# Nanobody design against flagellar protein FlaF

The target is the flagellar protein FlaF from Hyphomicrobiales.

Target sequence: MQHGHNAYASAARTNQSVVSPRELEASLLIKAAARLQSIADEWATRERELDDALGYNRKLWTLLVSAVVAEDNLLPIGIKTNIISLANFIFNQTFKIAASPTPQSLAVLIGINREIAAGLRNR

Starting nanobody (numbered sequentially, not by an antibody scheme): QLQLVESGGGLVQAGGSLRLSCTASGSTDTMGWFRQGPGKEREFVAVIYWLLDETYYVDSVKGRFTISRDNAKNTLYLQMNSLKSEDTAVYYCAAGPGGFLWQGYWGKGTRVTVSS

Modelled complex:
Amino acid sequence: MQHGHNAYASAARTNQSVVSPRELEASLLIKAAARLQSIADEWATRERELDDALGYNRKLWTLLVSAVVAEDNLLPIGIKTNIISLANFIFNQTFKIAASPTPQSLAVLIGINREIAAGLRNR
Amino acid sequence: QLQLVESGGGLVQAGGSLRLSCTASGSTDTMGWFRQGPGKEREFVAVIYWLLDETYYVDSVKGRFTISRDNAKNTLYLQMNSLKSEDTAVYYCAAGPGGFLWQGYWGKGTRVTVSS
């Protein structure tokens, strides 16, 4: 059955006031996680969208890594190291999921995105 | 160190248009515009995430301002239409890697004054 996956890419996100880069970028991580969650929840009809959703998340993590590896990035070194390690895990996990997709395998990507988004809002 | 140079500011009457430019000295992915009005804190205006092919705007400028980028020239633009006196500010170009900070890759700003 048709389900509102358009709602995640929809006007609700684009109509919200964006006040700071941290809040915007936390919301991008949440958007990527919500899309993956919707695919996991409606696997029979939405598995065909998985490659695009994984690709978006991979691109987002590529931007995050490029931020923390910049020479003059002001984040504490422990946070930078943690994000780089998580990104490596995300990239490896994304490859594994693409090779053998299951709805349960998305949970770890979703969880990591949500945790990092929460961290951006607090800092 | 990435260098950012803004241009295109000036005096314009309400309802008018202005186009700001920002040239970056090297490649970067995420670029955006901030502004600081008289007696106000610096506020977000617009951002483009090139790798994601996505743009975002603060609500007060949606439909009036358009952010765009010429990657070959490392140049960011802000087309400002239907200008209001509230848009009076120093406009700063910013560049940063995604999600974590705007690190000091800031231009010196270009002043926009909207007169009634």
């Amino acid at each position: 059955m048709q389900h509102g996956h358009n709602a995640y890419a929809s006007a609700a996100r684009t109509n919200q006031s964006v006040v700071s880069p941290r809040e915007l970028e936390a919301s991008l991580l949440i958007k990527a996680a919500a899309r993956l969650q919707s695919i996991a929840d409606e696997w029979a009809t939405r598995e065909r969208e998985l490659d695009d959703a994984l690709g978006y998340n991979r691109k987002l993590w590529t931007l995050l890594v490029s931020a923390v590896v910049a020479e003059d990035n002001l984040l504490p070194i422990g946070i930078k190291t943690n994000i780089i390690s998580l990104a490596n895990f995300i990239f490896n996990q994304t490859f594994k999921i693409a090779a053998s997709p299951t709805p349960q395998s998305l949970a770890v990507l979703i969880g990591i995105n949500r945790e990092i988004a929460a961290g951006l809002r607090n800092r | 160190q990435l260098q950012l140079v803004e241009s295109g500011g000036g005096l314009v009457q309400a309802g008018g248009s202005l186009r700001l430019s920002c040239t970056a000295s090297g490649s970067t992915d995420t670029m955006g515009w901030f502004r600081q009005g008289p007696g106000k804190e610096r506020e977000f205006v617009a951002v483009i995430y090139w790798l994601l092919d996505e743009t975002y705007y603060v609500d007060s400028v949606k439909g009036r301002f358009t952010i765009s980028r010429d990657n070959a020239k490392n140049t960011l633009y802000l087309q400002m239409n239907s200008l209001k006196s509230e848009d009076t500010a120093v406009y700063y170009c910013a560049a940063g890697p995604g999600g974590f900070l705007w690190q000091g890759y800031w231009g010196k700003g270009t002043r926009v004054t909207v007169s009634s």

All structures and effects on binding here are computed, so they are plausible estimates rather than measurements.

## The CDR3 loop

Round 1 makes the mutation Gly99→Leu in the binder's CDR3, and the result outperforms the starting design in silico. Glycine has no side chain and only grazes the target's Glu25 and Leu64. Leucine settles against both, reaches target Leu60 and Leu63, and forms a main-chain hydrogen bond with the backbone of Leu63. Next door, binder Phe100 gains contact with target Ala67.

The target leucines form a greasy patch on a helix, and the likely benefit is that an aliphatic side chain covers surface that glycine leaves open. This design becomes the reference, meaning the best so far, on which each new mutation is made and against which it is judged.

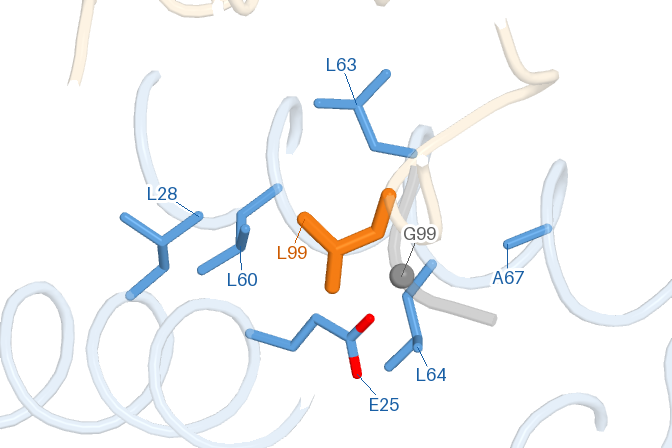
Gly99→Leu near target Glu25, Leu60, Leu63 and Leu64, with the old binder laid onto the new pose, the old residue in gray, the new one in orange and target residues in blue. These views use one predicted model apiece and draw its polar contacts as dashes; the text follows the consensus of the predictions, so the two can differ.

In round 2, Gln103→Lys underperforms the reference in silico by a wide margin. The binder's glutamine only brushes the target loop at Asp72, Asn73 and Leu74. Lysine makes similarly faint contact with target Glu71, and the binder shifts on the target. A positive charge might seem suited to this acidic loop, but no salt bridge forms. Such light contacts do not explain so large a drop, though the altered pose may contribute. Gln103 stays.

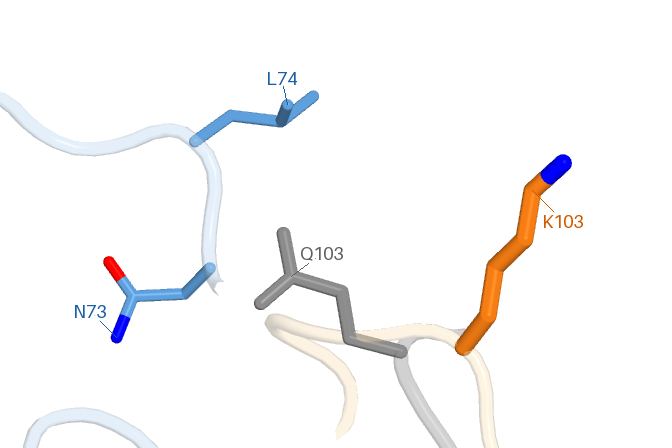
Gln103→Lys beside target Asn73 and Leu74.

Round 3 tries Leu99→Ile, which is about level with the reference by the score. Isoleucine still lies against target Glu25, Leu63 and Leu64, but it trades Leu60 for Leu28 and lacks the backbone hydrogen bond to Leu63. The pose moves, and binder Phe44 comes to rest on target Pro21. The patch appears to accept either branching pattern in an aliphatic side chain of this size. With nothing gained, Leu99 is kept.

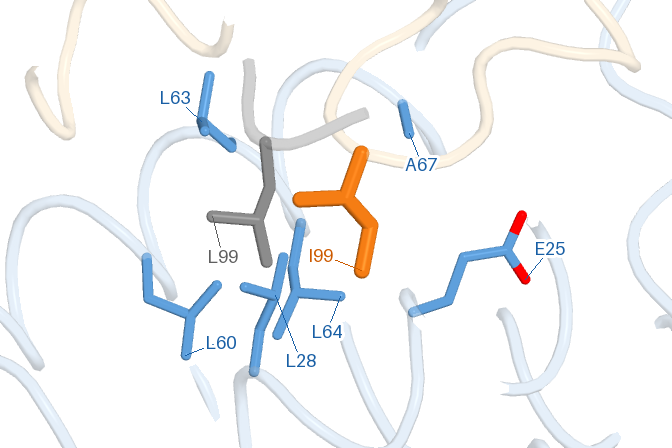
Leu99→Ile among target Glu25, Leu28, Leu60, Leu63 and Leu64.

Phe100→Arg, in round 4, is far inferior to the reference by the score. The binder's phenyl ring sits against target Glu25, Leu64, Ala67 and Leu75, a mostly nonpolar setting. Arginine retains only Glu25, with which it forms a salt bridge. Binder Leu99 also suffers, losing its contact with target Leu64 and its backbone hydrogen bond to Leu63. The new ion pair apparently cannot repay the hydrophobic packing given up, and Phe100 remains.

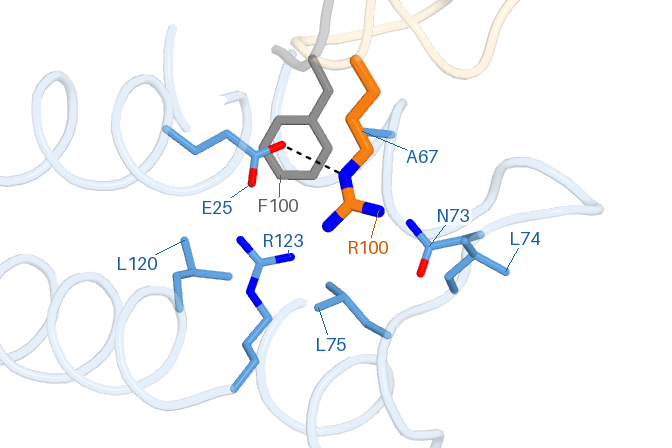
Phe100→Arg with target Glu25, Ala67, Leu75, Leu120 and Arg123.

## CDR2 and CDR3 along the target helices

Round 5 moves to CDR2 with Leu52→Ile, and this design underperforms the reference in silico. Binder Leu52 nestles among the target's Tyr56, Lys59, Leu60 and Leu63. Isoleucine touches all of these and adds Leu28, so lost partners cannot account for the result. One possibility is that isoleucine, which branches closer to the backbone, fits this spot less comfortably. The swap that is neutral at position 99 carries a cost here, and Leu52 is retained.

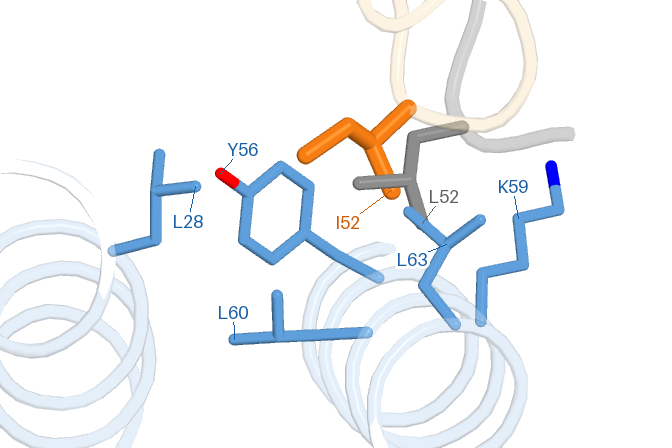
Leu52→Ile against target Leu28, Tyr56, Lys59, Leu60 and Leu63.

With Phe100→Asp in round 6, the design is greatly inferior by the score. Aspartate gives up the ring's packing against target Leu64, Ala67 and Leu75. It makes a hydrogen bond involving the backbone with target Glu25, but also brings its negative charge close to that glutamate's.

Elsewhere, binder Pro97 gains contact with target Ser66, while the hydrogen bonds from binder Tyr56 to target Lys31 and from binder Leu99 to target Leu63 disappear. Since both charges fare badly at position 100, the shared cause is probably loss of the nonpolar ring, with repulsion perhaps an extra burden for aspartate. The reference keeps Phe100.

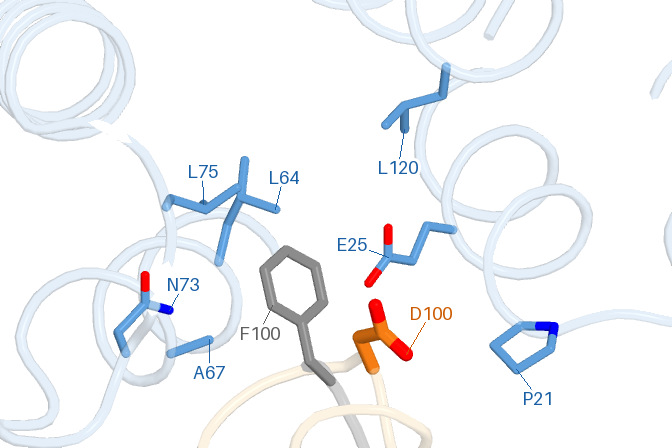
Phe100→Asp with target Glu25, Leu64, Ala67 and Leu75.

Round 7 introduces Leu99→His, which underperforms heavily in silico. Where leucine spans target Glu25, Leu60, Leu63 and Leu64, histidine rests on Glu25 alone, and the backbone hydrogen bond is gone. Taken with glycine and isoleucine, this suggests that bulk alone is not enough. A flat, polar imidazole seems a poor partner for the target's leucines, whereas either aliphatic side chain covers them. Leu99 stays in place.

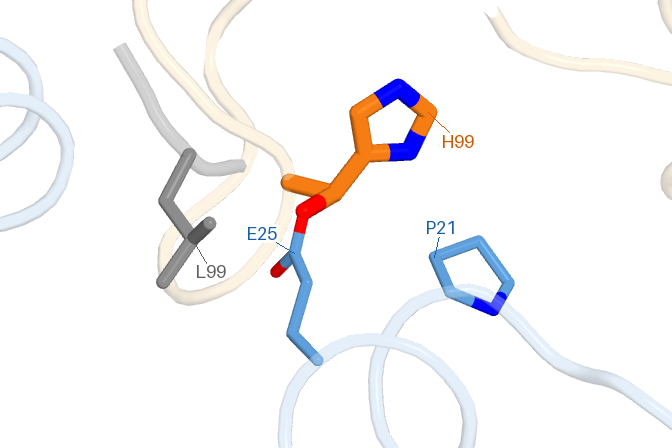
Leu99→His near target Pro21 and Glu25, with the old binder laid onto the new pose.

In round 8, Trp102→Glu proves superior to the reference by the score. The binder's tryptophan lies against target Pro21, and so does the glutamate that replaces it. The pose adjusts, bringing binder Phe44 onto target Pro21, binder Asp59 onto target Ser17 and binder Phe100 onto target Arg123.

Because position 102 keeps the same partner, the gain may be indirect: removing a bulky indole could let the rest of the binder seat more closely. This single substitution cannot separate the effect of size from that of charge. Glu102 joins Leu99 in the new reference.

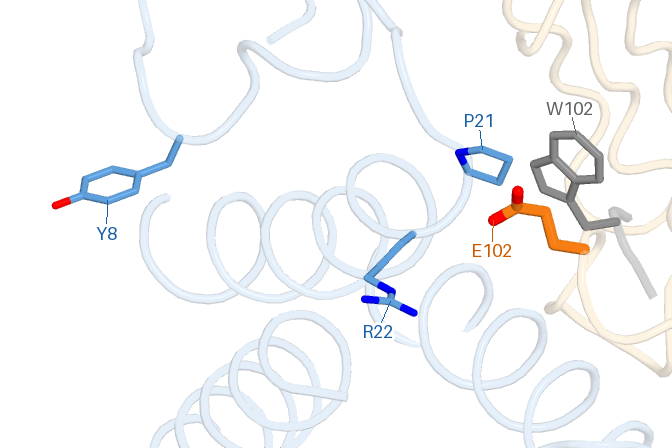
Trp102→Glu beside target Tyr8, Pro21 and Arg22.

Leu51→Met, in round 9, performs about the same as the reference in silico. Either side chain at this CDR2 position lies across target Lys59, Thr62 and Leu63. Methionine is similar in volume and also nonpolar, so it presumably covers this stretch of helix equally well, and its extra reach finds no new partner. Leu51 is kept.

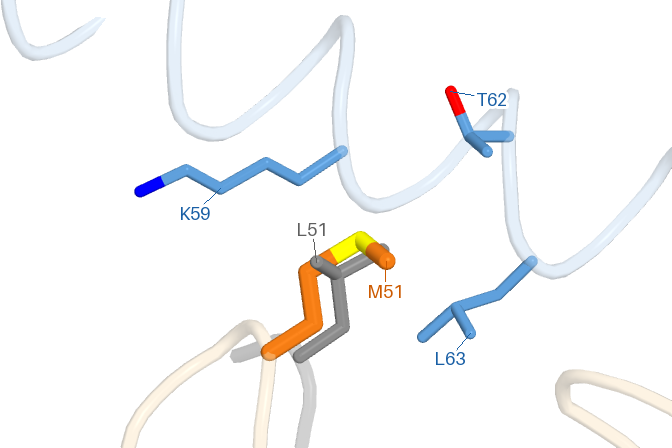
Leu51→Met against target Lys59, Thr62 and Leu63.

## The margins of the interface

Round 10 makes Gly96→Ala near the start of CDR3, and the design outperforms the reference in silico. Neither residue has a lasting contact with the target. The differences lie elsewhere: binder Tyr49 now meets target Leu63, and binder Leu101 loses a backbone hydrogen bond to target Glu25.

These changes do not clearly explain the gain. Alanine allows fewer backbone conformations than glycine, so it may steady the loop that presents Leu99 and Phe100. Ala96 is carried forward in the reference, along with Leu99 and Glu102.

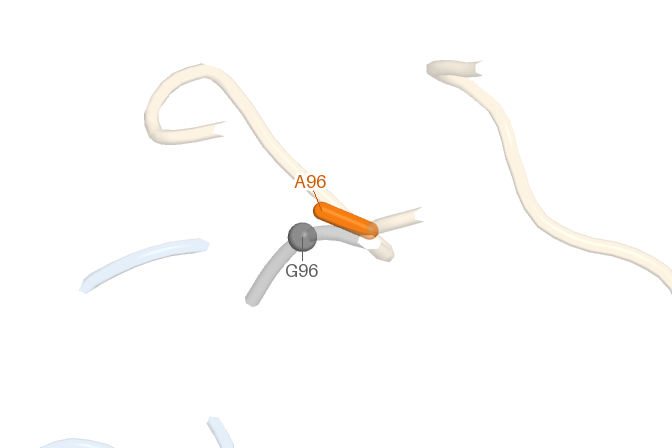
Gly96→Ala, with no target residue close enough to be drawn.

In round 11, Asp53→Gly roughly ties with the reference by the score. This CDR2 position holds no consistent contact with the target as either aspartate or glycine. A hydrogen bond from binder Lys62 to the backbone of target Asn15 drops out at no evident cost. The acidic side chain seems to add little to predicted binding, but removing it brings no benefit, so Asp53 stays.

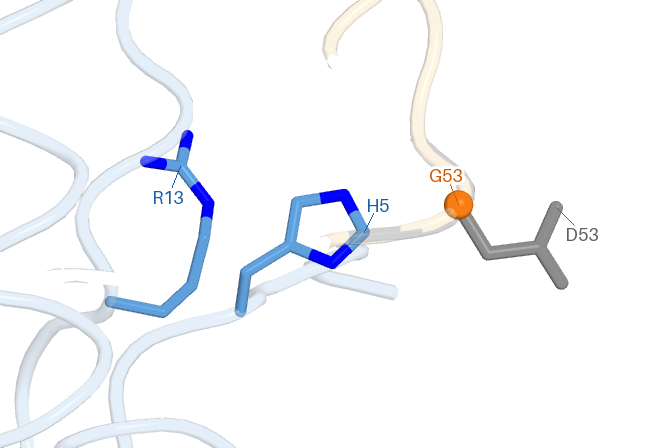
Asp53→Gly with target His5 and Arg13.

Round 12 tests Thr55→His, and performance in silico is essentially unchanged. The binder's threonine does not engage the target in any steady way, and neither does the larger histidine. The bond between binder Lys62 and target Asn15 is again lost without a penalty, which suggests that it is dispensable. The mutation is not adopted.

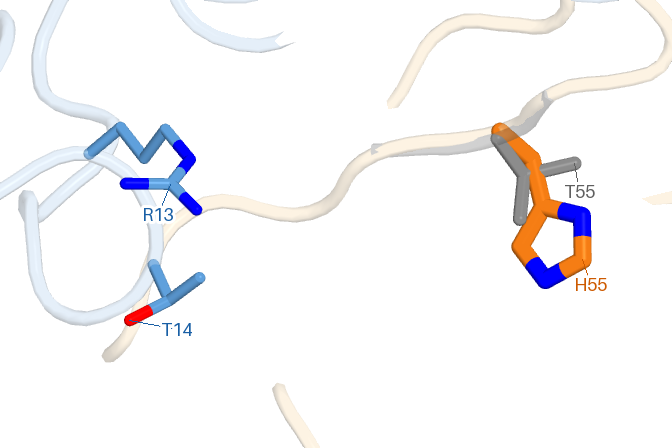
Thr55→His with target Arg13 and Thr14.

Asp53→Gln, in round 13, comes out on a par with the reference by the score. Unlike aspartate, glutamine skims His5, Ser10 and Arg13 near the target's N terminus. Meanwhile binder Phe100 loses contact with target Leu75, binder Glu102 leaves target Pro21, and binder Tyr105 no longer hydrogen-bonds to target Asp72. The contacts do not show why these losses cost so little. Asp53 is retained.

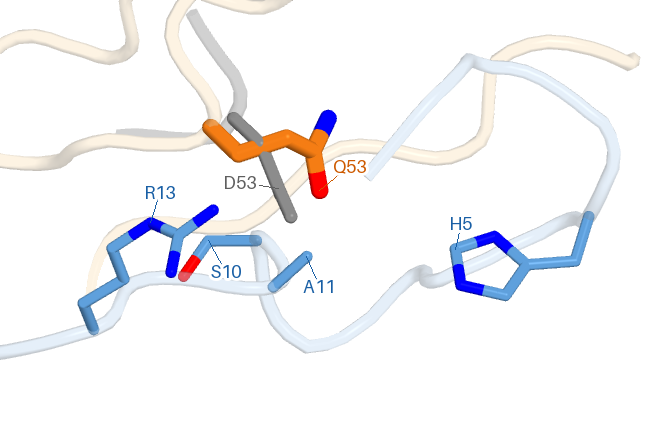
Asp53→Gln near target His5, Ser10, Ala11 and Arg13.

For round 14 the mutation is Thr55→Gln, which neither outperforms nor underperforms the reference appreciably in silico. Glutamine is longer and can both donate and accept hydrogen bonds, yet like threonine it finds no stable partner on the target. As with histidine, the simplest reading is that this binder side chain lies outside the working interface. Thr55 remains.

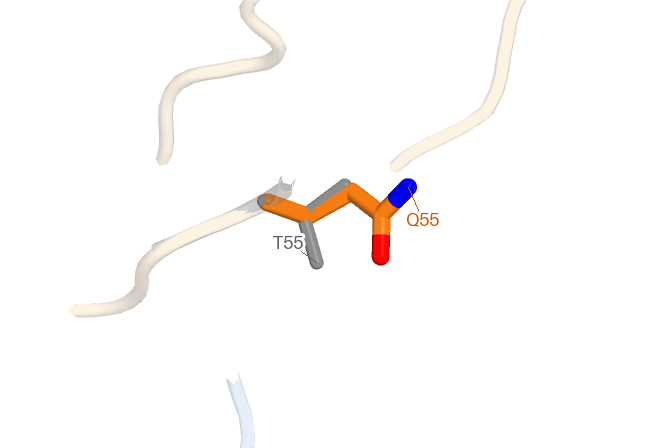
Thr55→Gln, with the old binder laid onto the new pose and no target residue near enough to be drawn.

Round 15 places Tyr105→Arg at the end of CDR3, and by the score it is comparable to the reference. Tyrosine leans on target Asp72 and hydrogen-bonds to it, while arginine forms a salt bridge with the same residue. Binder Lys62 also loses its bond to the backbone of target Asn15. One polar interaction appears to stand in for another, perhaps because a salt bridge at the rim competes with water. The reference keeps Tyr105.

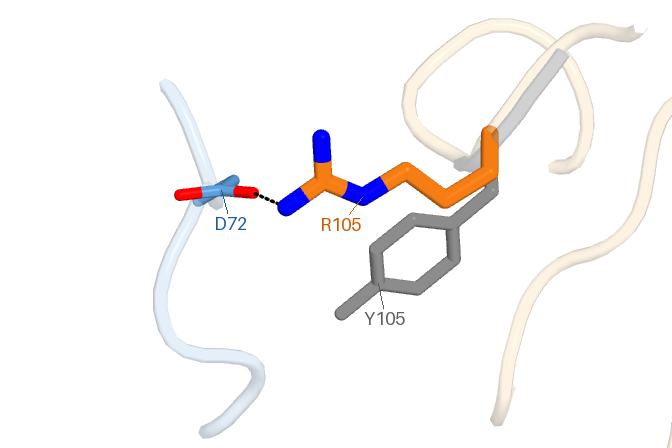
Tyr105→Arg beside target Asp72.

In round 16, Asp53→Tyr leaves the design about even with the reference in silico. Aspartate has no steady partner, and the aromatic ring makes only glancing contact with target Ser10. Small, acidic, amide and aromatic residues all fare alike at binder position 53, probably because none engages the target firmly. Asp53 is kept.

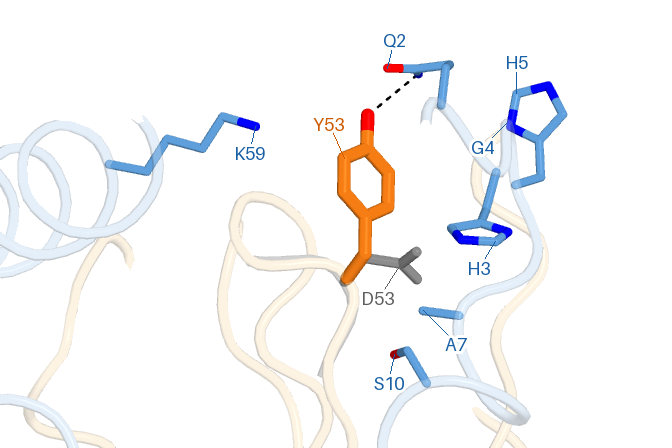
Asp53→Tyr with target His3, His5, Ala7, Ser10 and Lys59.

## The whole interface

The best design overall is the reference from round 10, which carries Gly96→Ala/Gly99→Leu/Trp102→Glu. It is far superior to the starting design by the score, and its interface is predicted with confidence.

Final sequence: QLQLVESGGGLVQAGGSLRLSCTASGSTDTMGWFRQGPGKEREFVAVIYWLLDETYYVDSVKGRFTISRDNAKNTLYLQMNSLKSEDTAVYYCAAAPGLFLEQGYWGKGTRVTVSS

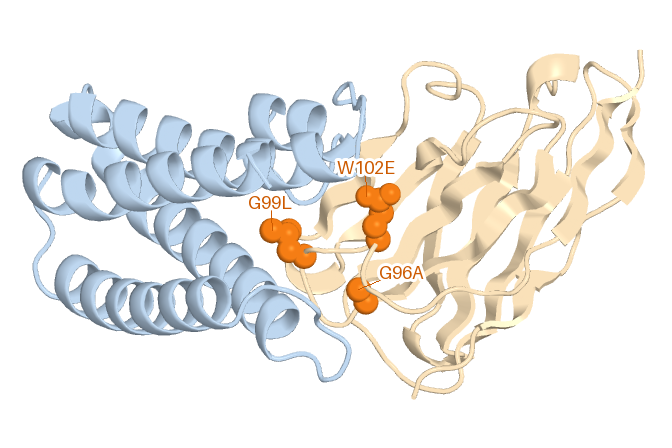
The whole final complex, with the target in pale blue, the binder in pale orange and the side chains that differ from the start as orange spheres.

The predictions favor a binder that covers the nonpolar helical face of FlaF around Leu60, Leu63 and Leu64. In CDR3, position 99 calls for an aliphatic side chain, either leucine or isoleucine. Position 100 does best, among the residues tried, as phenylalanine, which in the final model lies against target Glu25, Leu64, Ala67, Leu75 and Leu120. In CDR2, position 51 accepts leucine or methionine, while position 52 prefers leucine to isoleucine.

Around this core are modelled contacts that no round tests directly. Binder Tyr49 and Tyr56 cover target Leu24 and Leu28, and binder Phe34 and Phe44 meet target Pro21. Binder Glu54 forms a salt bridge with target Lys31 and a hydrogen bond with the target's own Tyr56, and binder Asp59 hydrogen-bonds to target Ser17.

The predictions also favor glutamate over tryptophan at binder position 102 and alanine over glycine at 96, possibly through their effects on seating and loop shape. Position 105 can meet target Asp72 with either tyrosine or arginine, and positions 53 and 55 are indifferent to the substitutions tried. For predicted binding, the things to avoid are glycine or histidine at 99, a charge of either sign in place of Phe100, isoleucine at 52 and lysine at 103.